A binder for this site on bacterial cyclic pyranopterin monophosphate synthase faces a mixed surface. Isoleucine and methionine side chains form a greasy patch on a helix, with lysines, arginines, aspartates and exposed backbone close around it. Covering the patch means displacing water from some of those polar neighbours too.

Target sequence: MKMVDVGDKPKTERVAVATARLRMLPATRERILAGQVEKGDVLAAARIAGIMAAKRTPDFVPLCHPIALAGVDVTLTPVDEGLEVRVRVKTVDRTGVEMEALTAACAAALTVYDMCKSVDRGMVIEAVQLDHKSGGRSGTWEREAP

Starting minibinder, 91 residues: SEEEEKEEAIKELGKLMDILFSGNSSNEERKEAKKKLLEIKKKYGEKEFLKLMLEMLDKGYGPEFNSEEEVETLKEFLKKNPDLFFKYLKQ

This is the structural model for those sequences.
């Protein structure tokens, strides 16, 4: 009998990319990009919140086990109706990092909401989604463009 | 000496920050790490504490498996949002 199911599998490079969209008032977006939000610099705070959340994913998704991450990249960019959070997570492991990317995108988006809610309580977090995964036996998956 | 004491503090800051970022740390370990970070902050004052934190990152101490991107993100956060970081430590 071969111990192939777990012990024989090599660790491989695995990548996942997730996004979240925040719809907000134009004035709110301008405040964020200009660094003029009273609670602090929103972009820097959201980026670190995403990194921490990716590393702590088992706290939120209890059936995920801890994974050592090789890198977490969180960016926030302007889009037509607000901001887009983009998270890329990389590891070398036997399991993928889709949940880590999704969790980080959520945490970054929530941080933006929390810091701006006094001036834009109507902000909406939309379209939290996986856009890409690669590595492992299932191979690469890409979200199809509209 | 003061130099040796500061170097020991920098290494301790790195260990404490690794506990905060590690997926393997318990909630109790993270709470204790926050408390110890606040004790070091009280010892040195805010300005010097932040300088030691940045020096810790520059010397490569801190969370295991940090990429250059993660290190720069943490440095940017500490520089731009020190009061938010201190609030987080008090939770």
């Amino acid at each position: 009998m071969k111990m192939v199911d777990v012990g024989d599998k090599p660790k491989t490079e695995r990548v996942a990319v997730a996004t979240a969209r925040l719809r907000m008032l134009p004035a709110t977006r301008e405040r964020i990009l200009a660094g003029q939000v009273e609670k602090g610099d929103v972009l820097a705070a959201a980026r670190i919140a995403g990194i921490m959340a990716a590393k702590r994913t088992p706290d939120f998704v209890p059936l995920c086990h801890p994974i050592a991450l090789a890198g977490v990249d969180v960016t926030l960019t302007p889009v037509d109706e607000g901001l887009e959070v983009r998270v890329r997570v990389k590891t070398v492991d036997r399991t993928g990092v889709e949940m880590e990317a999704l969790t980080a995108a959520c945490a970054a988006a929530l941080t933006v909401y929390d810091m701006c809610k006094s001036v834009d309580r109507g902000m909406v977090i939309e379209a939290v989604q996986l856009d890409h995964k690669s590595g492992g036996r299932s191979g690469t998956w890409e979200r199809e463009a509209p | 000496s003061e130099e040796e004491e500061k170097e020991e503090a920098i290494k301790e800051l790195g260990k404490l920050m690794d506990i905060l970022f590690s997926g393997n740390s318990s909630n109790e370990e993270r709470k204790e790490a926050k408390k110890k970070l606040l004790e070091i902050k009280k010892k040195y004052g805010e300005k010097e504490f932040l300088k030691l934190m940045l020096e810790m990152l520059d010397k490569g101490y801190g969370p295991e498996f940090n990429s250059e991107e993660e290190v720069e993100t943490l440095k940017e956060f500490l520089k731009k949002n020190p009061d938010l970081f201190f609030k987080y430590l008090k939770q």

All structures and binding changes here were computed, not measured. In each round, a script made one or two swaps in the best design so far, the parent.

## Round 1: F21W+F77W

Binder Phe21 lay against target Ile48, Ile51, Met52 and Lys55, and binder Phe77 against target Ala45 and Ile48. The model suggested that F21W+F77W left affinity far lower than before. The variant could not be placed reliably on the target and was dropped. Perhaps one or both indoles were too bulky for spaces that held a phenyl ring.

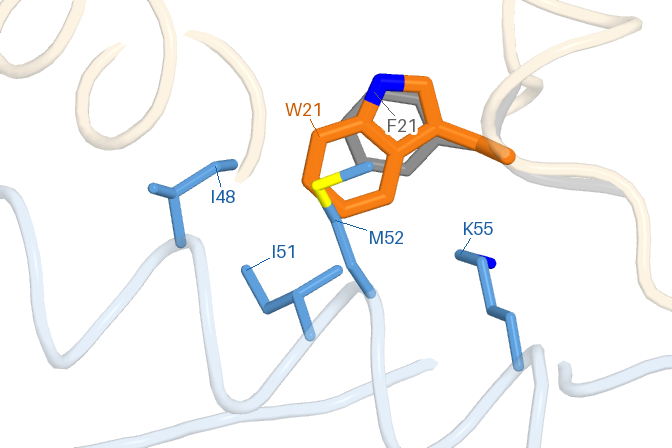
F21W, overlaid on the parent's pose, near target Ile48, Ile51, Met52 and Lys55, with the old side chain gray, the new one orange and target residues blue. Here and below, any dashes link polar atoms that lie close in one sampled model; the text counts only contacts that most of the models share.

## Round 2: T73A

Thr73, in the binder's fourth helix, touched target Arg47, Ile48 and Ile51. Introduced into this binder, T73A greatly improved predicted binding, and the variant became the parent. Ala73 touched only Arg47, so extra contact at this position was not the explanation. Removing a branched side chain may have eased crowding or avoided burying a hydroxyl, and alanine also favors a helix.

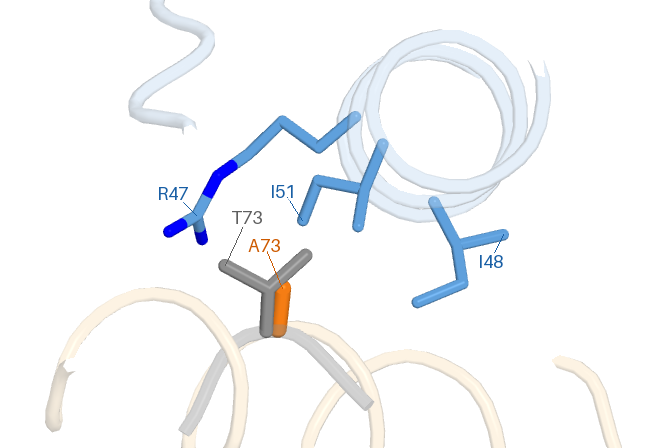
T73A beside target Arg47, Ile48 and Ile51.

## Round 3: F21L+L84D

In the new parent, Phe21 rested on target Ile48 and Met52, and Leu84 of the fifth helix on target Met115. F21L+L84D seemed to diminish predicted affinity sharply and was discarded. Leu21 reached only Met52, while Asp84 merely grazed target Lys39, Gly40 and Met115. Both swaps thinned the hydrophobic contact, so either could have been responsible.

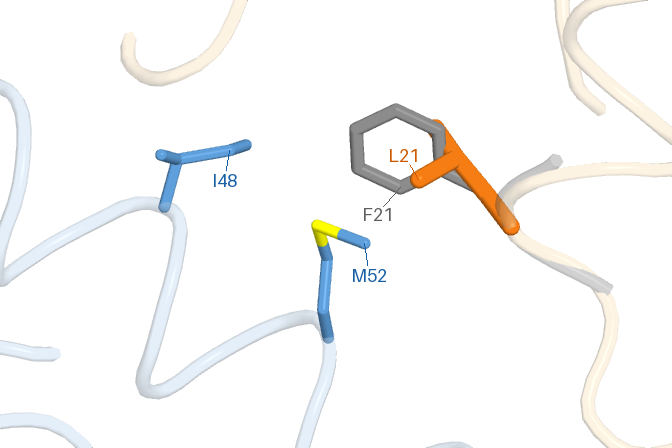
F21L with target Ile48 and Met52.

## Round 4: R30Y+A73Y

Arg30, in the binder's second helix, formed a salt bridge with target Asp59 and lay against target Arg56 despite their like charges. Binder Ala73 touched target Arg47. Swapping in R30Y+A73Y was predicted to make a much weaker binder, and the parent stayed. No trustworthy arrangement of the complex emerged. Losing the charge at 30 and adding bulk at 73 were both plausible causes.

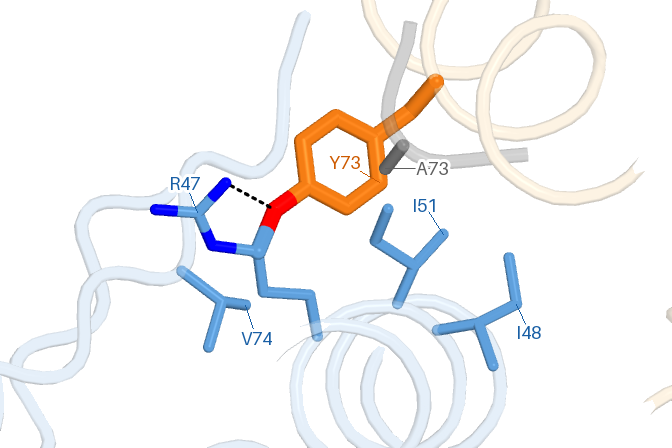
A73Y among target Arg47, Ile48, Ile51 and Val74.

## Round 5: L84F

This swap changed only binder Leu84, the neighbour of target Met115. According to the model, L84F left affinity far below the parent's, and it was not kept. The binding mode was too uncertain to read contacts from. Since the position stayed hydrophobic, the ring's size or rigid shape was the likelier problem.

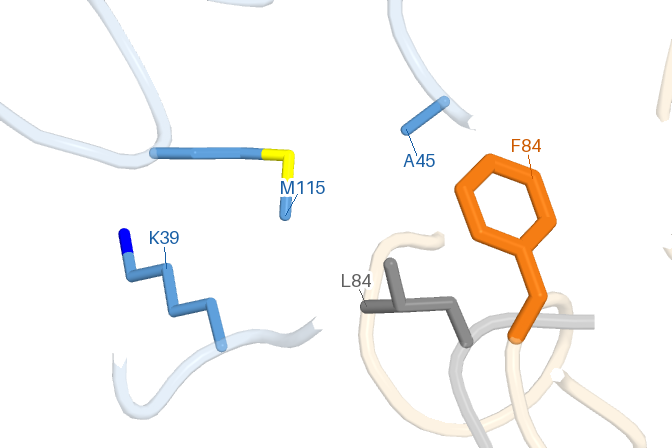
L84F near target Lys39, Ala45 and Met115.

## Round 6: N66Y+A73Y

Binder Asn66, in a loop, hydrogen-bonded to the backbone of target Leu69 and touched target Ala70, while binder Ala73 met target Arg47. Once introduced, N66Y+A73Y severely impaired modelled binding and was set aside. Tyr66 only brushed target Lys55. Tyr73 contacted target Arg47 and Ile51 and hydrogen-bonded to target Asp73, but binder Phe21, Phe65 and Glu70 all lost contacts. A ring at 73 may have propped the interface open, consistent with rounds 2 and 4, though the lost loop hydrogen bond could also have mattered.

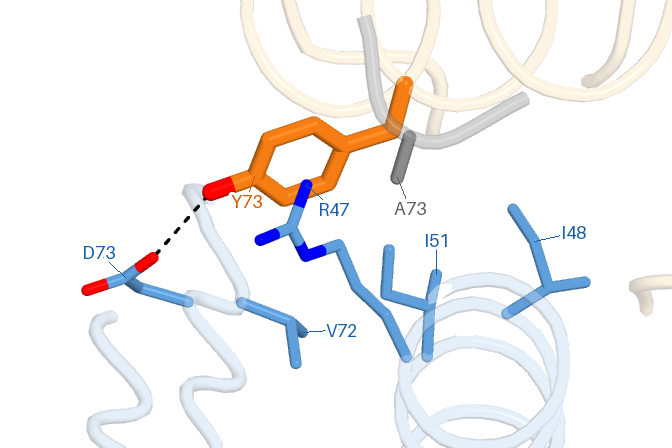
A73Y with target Arg47, Ile48, Ile51, Val72 and Asp73.

## Round 7: F77W+K80L

Along the binder's fourth helix, Phe77 covered target Ala45 and Ile48, and Lys80 lay against target Asp41. In the model, F77W+K80L appeared to diminish affinity greatly, so the parent was retained. As in round 1, a design carrying Trp77 found no dependable placement. That cast suspicion on the larger ring, but it was never tried alone, and Leu80 also removed a positive charge beside an aspartate.

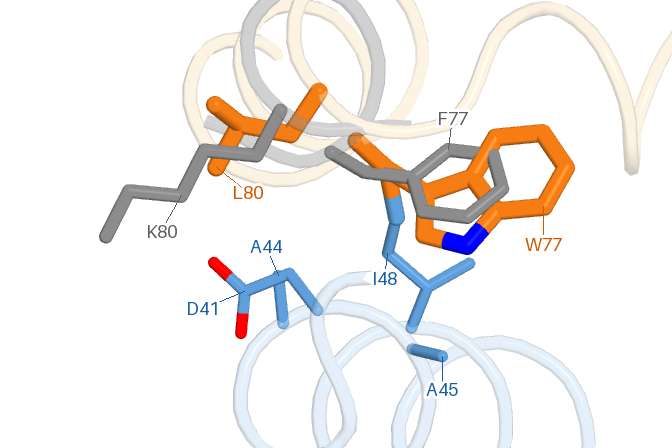
F77W+K80L facing target Asp41, Ala44, Ala45 and Ile48.

## Round 8: R30K+N81D

Binder Arg30 bridged to target Asp59, while binder Asn81, in a loop, touched target Gly40 and Asp41 and hydrogen-bonded to the latter's backbone. With R30K+N81D swapped in, the design was expected to bind far more weakly and was rejected. Lys30 lost the salt bridge yet remained near the positive target Arg56. Asp81 preserved the asparagine's contacts but put a negative charge beside Asp41. Either conservative-looking swap could thus have upset the electrostatics.

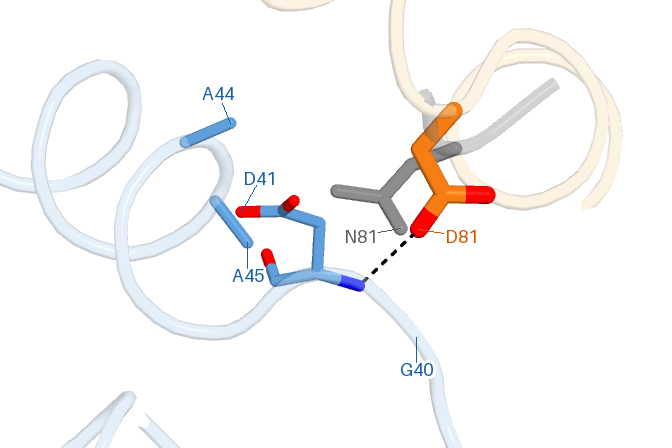
N81D beside target Gly40, Asp41, Ala44 and Ala45.

## Round 9: F65E+E70F

Binder Phe65 leaned on target Lys55. Binder Glu70 formed a salt bridge with that lysine, touched target Ile51, Gly71 and Val72, and hydrogen-bonded to the Val72 backbone. The model indicated that F65E+E70F left affinity much lower, and the pair went no further. Glu65 met target Ala68, Phe70 met target Ile48 and Ile51, and binder Asn66 lost its hold. The added hydrophobic contact apparently could not make up for the dismantled polar network.

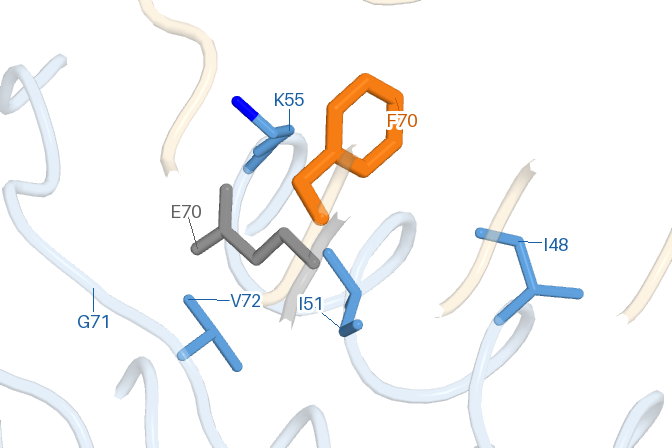
E70F with target Ile48, Ile51, Lys55, Gly71 and Val72.

## Round 10: K90R

Lys90, near the binder's C-terminus, had no consistent contact with the target. In this binder, K90R had essentially no effect on predicted binding, and the parent stood. Arg90 also stayed clear, although binder Glu76 picked up contact with target Ala44. Keeping the same charge away from the interface presumably changed little.

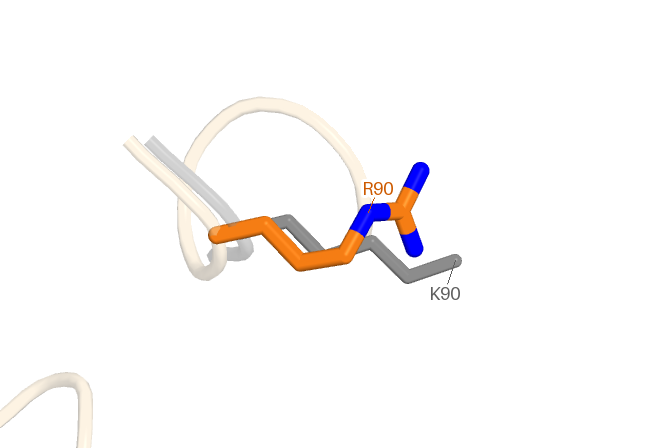
K90R, with no target residue close enough to draw.

## Round 11: L16S+E64D

Neither Leu16, in the binder's first helix, nor Glu64, in one of its loops, steadily touched the target. L16S+E64D seemed to enhance computed affinity and was carried forward. Ser16 remained out of contact and Asp64 just brushed target Lys55. Elsewhere, binder Gly23 gained a backbone-to-backbone hydrogen bond with Lys55 and binder Glu76 met target Ala44, while binder Glu70 lost its bond to target Val72. A subtle resettling may have helped, but neither swap could be credited alone.

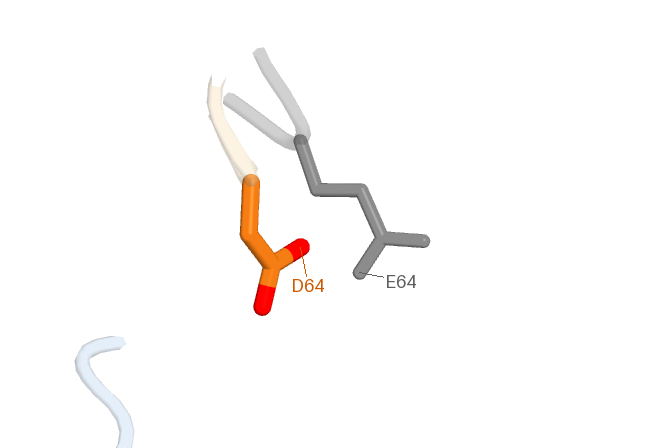
E64D, with no target residue within drawing range.

## Round 12: R30A+K80Y

Binder Arg30 still engaged target Arg56 and Asp59, and binder Lys80 touched target Asp41. Swapping in R30A+K80Y gave what was predicted to be a far weaker binder, which was dropped. Tyr80 still met Asp41, but Ala30 had no stable partner, and binder Phe21, Gly23 and Phe65 all let go of target Lys55. Every replacement of Arg30 had now fared badly, suggesting that its salt bridge mattered, though each came with a second swap.

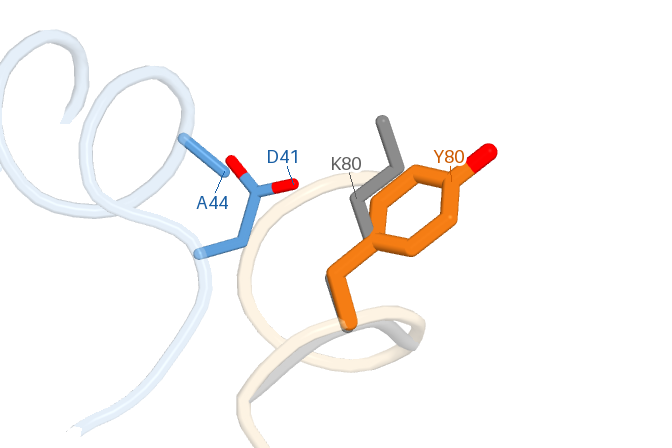
K80Y next to target Asp41 and Ala44.

## Round 13: L74M+N81S

Binder Leu74 sat on target Ile48, and binder Asn81 against target Gly40 and Asp41. The model suggested that L74M+N81S left affinity lower than before, so neither swap was kept. Met74 still touched Ile48. Ser81 preserved the hydrogen bond to the Asp41 backbone but lost the surrounding packing. The cost may have come from serine's shorter reach or methionine's greater flexibility.

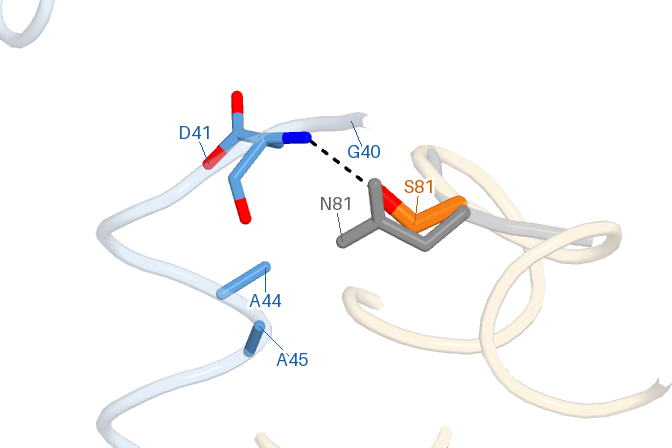
N81S near target Gly40, Asp41, Ala44 and Ala45.

## Round 14: E69N

In this parent, Glu69 of the fourth helix hydrogen-bonded through its backbone to target Arg47. When introduced, E69N made no appreciable difference to modelled binding and was not adopted. Asn69 hydrogen-bonded to target Arg47, Asp73 and the backbone of Val72. Those bonds may simply have replaced equally good ones to water.

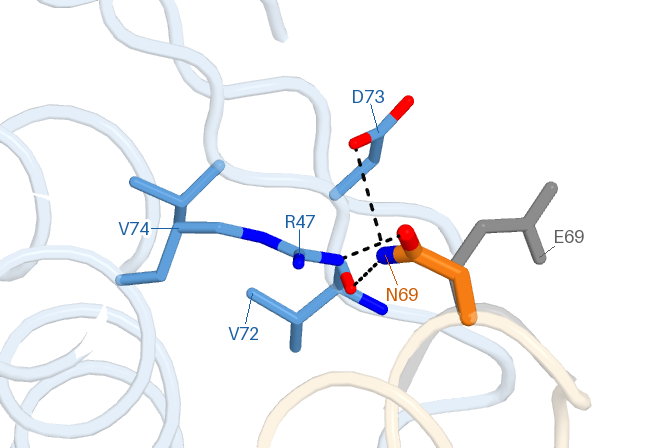
E69N with target Arg47, Val72, Asp73 and Val74.

## Round 15: G62A+E76D

Binder Gly62 lay in a loop without lasting target contact, while binder Glu76 touched target Ala44 and formed a salt bridge with target Arg47. G62A+E76D appeared to enhance predicted affinity, and this design became the parent. Ala62 stayed off the target and Asp76 scarcely reached the old partners, while binder Phe21 gained contact with target Ile51. The contacts did not clearly explain the gain. Alanine may have stiffened the loop, or the shorter acid allowed closer seating.

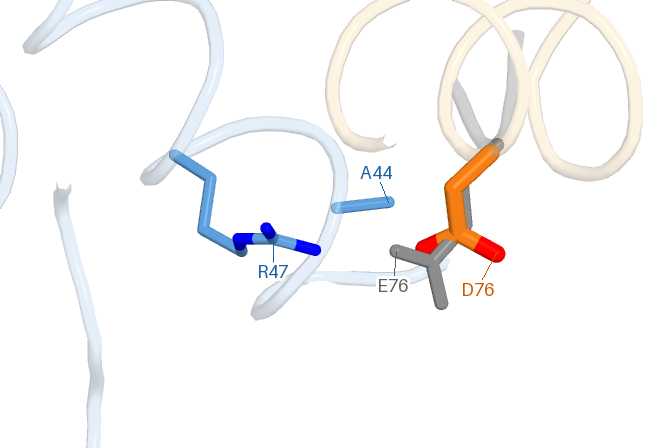
E76D beside target Ala44 and Arg47.

## Round 16: L20S+N24D

The backbone of binder Leu20 hydrogen-bonded to target Arg56, and binder Asn24, in the following loop, rested on target Pro66. Swapping in L20S+N24D was expected to leave a weaker binder, and the parent remained. Ser20 kept the backbone bond, but Asp24 hardly reached Pro66, and binder Phe21 lost target Ile51 and Lys55. Either swap may have loosened the segment that positions this ring.

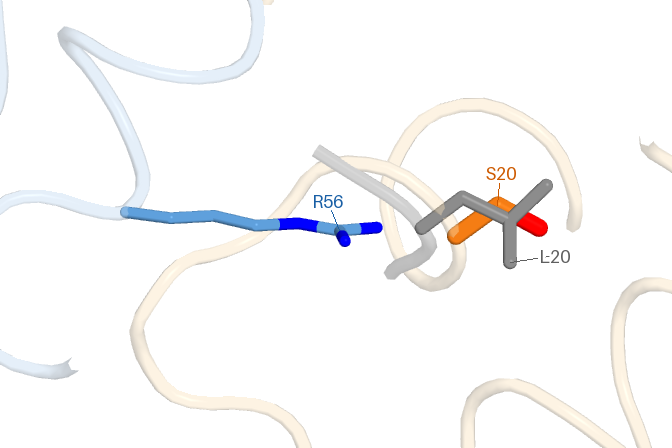
L20S next to target Arg56.

## Round 17: L74K

Leu74, in the binder's fourth helix, contacted target Ile48 in the greasy patch. The model put affinity far lower with L74K, and the swap was discarded. Lys74 still touched Ile48 but brought its charge near target Lys55, and binder Phe21 and Asn24 lost contacts. Repulsion and the cost of desolvating a charge probably explained why this fared worse than the variant with neutral Met74.

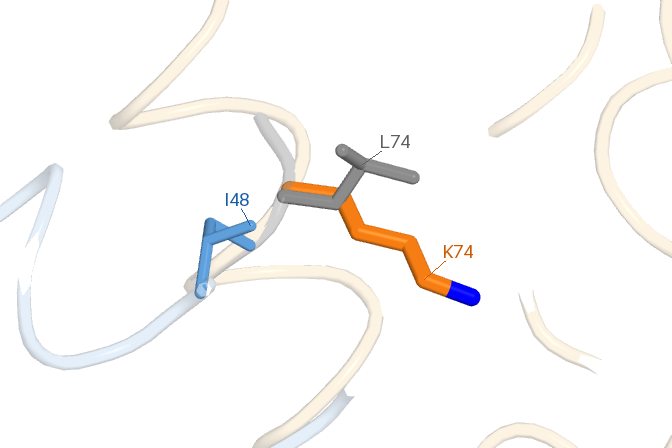
L74K against target Ile48.

## Round 18: L20Y+F21Y

Binder Leu20 offered its backbone to target Arg56, and binder Phe21 spanned target Ile48, Ile51, Met52 and Lys55. Introduced together, L20Y+F21Y badly impaired predicted binding and were not kept. Tyr20 retained the backbone bond, but Tyr21 touched only Met52, which binder Tyr88 no longer reached. A hydroxyl may have been unwelcome on the hydrophobic patch, though bulk at 20 could have contributed.

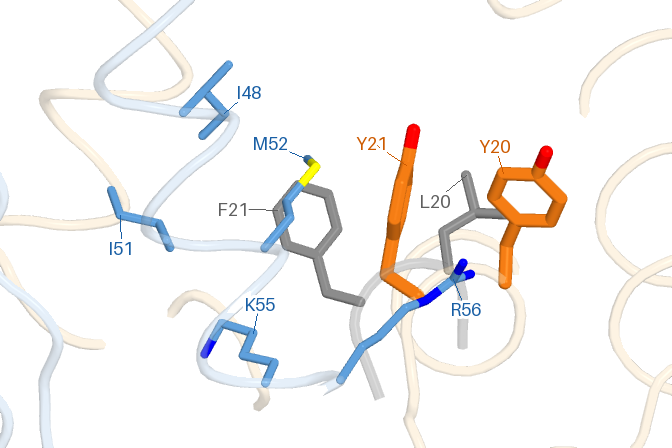
L20Y+F21Y with target Ile48, Ile51, Met52, Lys55 and Arg56.

## The final design and what the target favors

The best design was the parent from round 15, carrying L16S+G62A+E64D+T73A+E76D. Its predicted binding was far better than the starting design's, and its interface was modelled with confidence.

Final sequence: SEEEEKEEAIKELGKSMDILFSGNSSNEERKEAKKKLLEIKKKYGEKEFLKLMLEMLDKGYAPDFNSEEEVEALKDFLKKNPDLFFKYLKQ

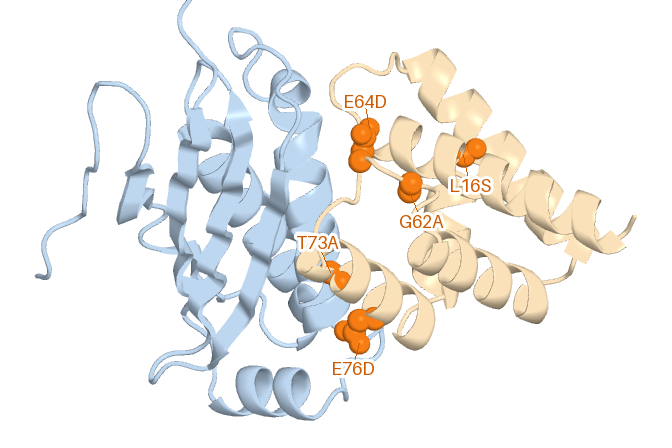
The whole final complex, with the target pale blue, the binder pale orange and side chains that differ from the start as orange spheres.

The predictions favored a closely fitted hydrophobic centre, with binder Phe21, Leu74 and Phe77 converging on target Ile48, and Phe21 extending over target Ile51 and Met52. Beside it, binder position 73 did best small, with alanine giving the only gain traceable to a single swap. At binder position 84, leucine was preferred to phenylalanine.

Around that centre, they favored keeping the polar anchors: binder Arg30 paired with target Asp59, binder Glu70 with target Lys55, and the neutral amides of binder Asn66 and Asn81 with target backbone. The evidence for these, as for the two phenylalanines, came from paired swaps. Binder positions 69 and 90 tolerated the changes tried, and the salt bridge from 76 was dispensable, with binder Glu72 pairing with target Arg47 in the final model.

The predictions argued against larger or more polar rings in the centre, bulk at 73, a positive charge at 74, and trading a polar anchor for more hydrophobic surface.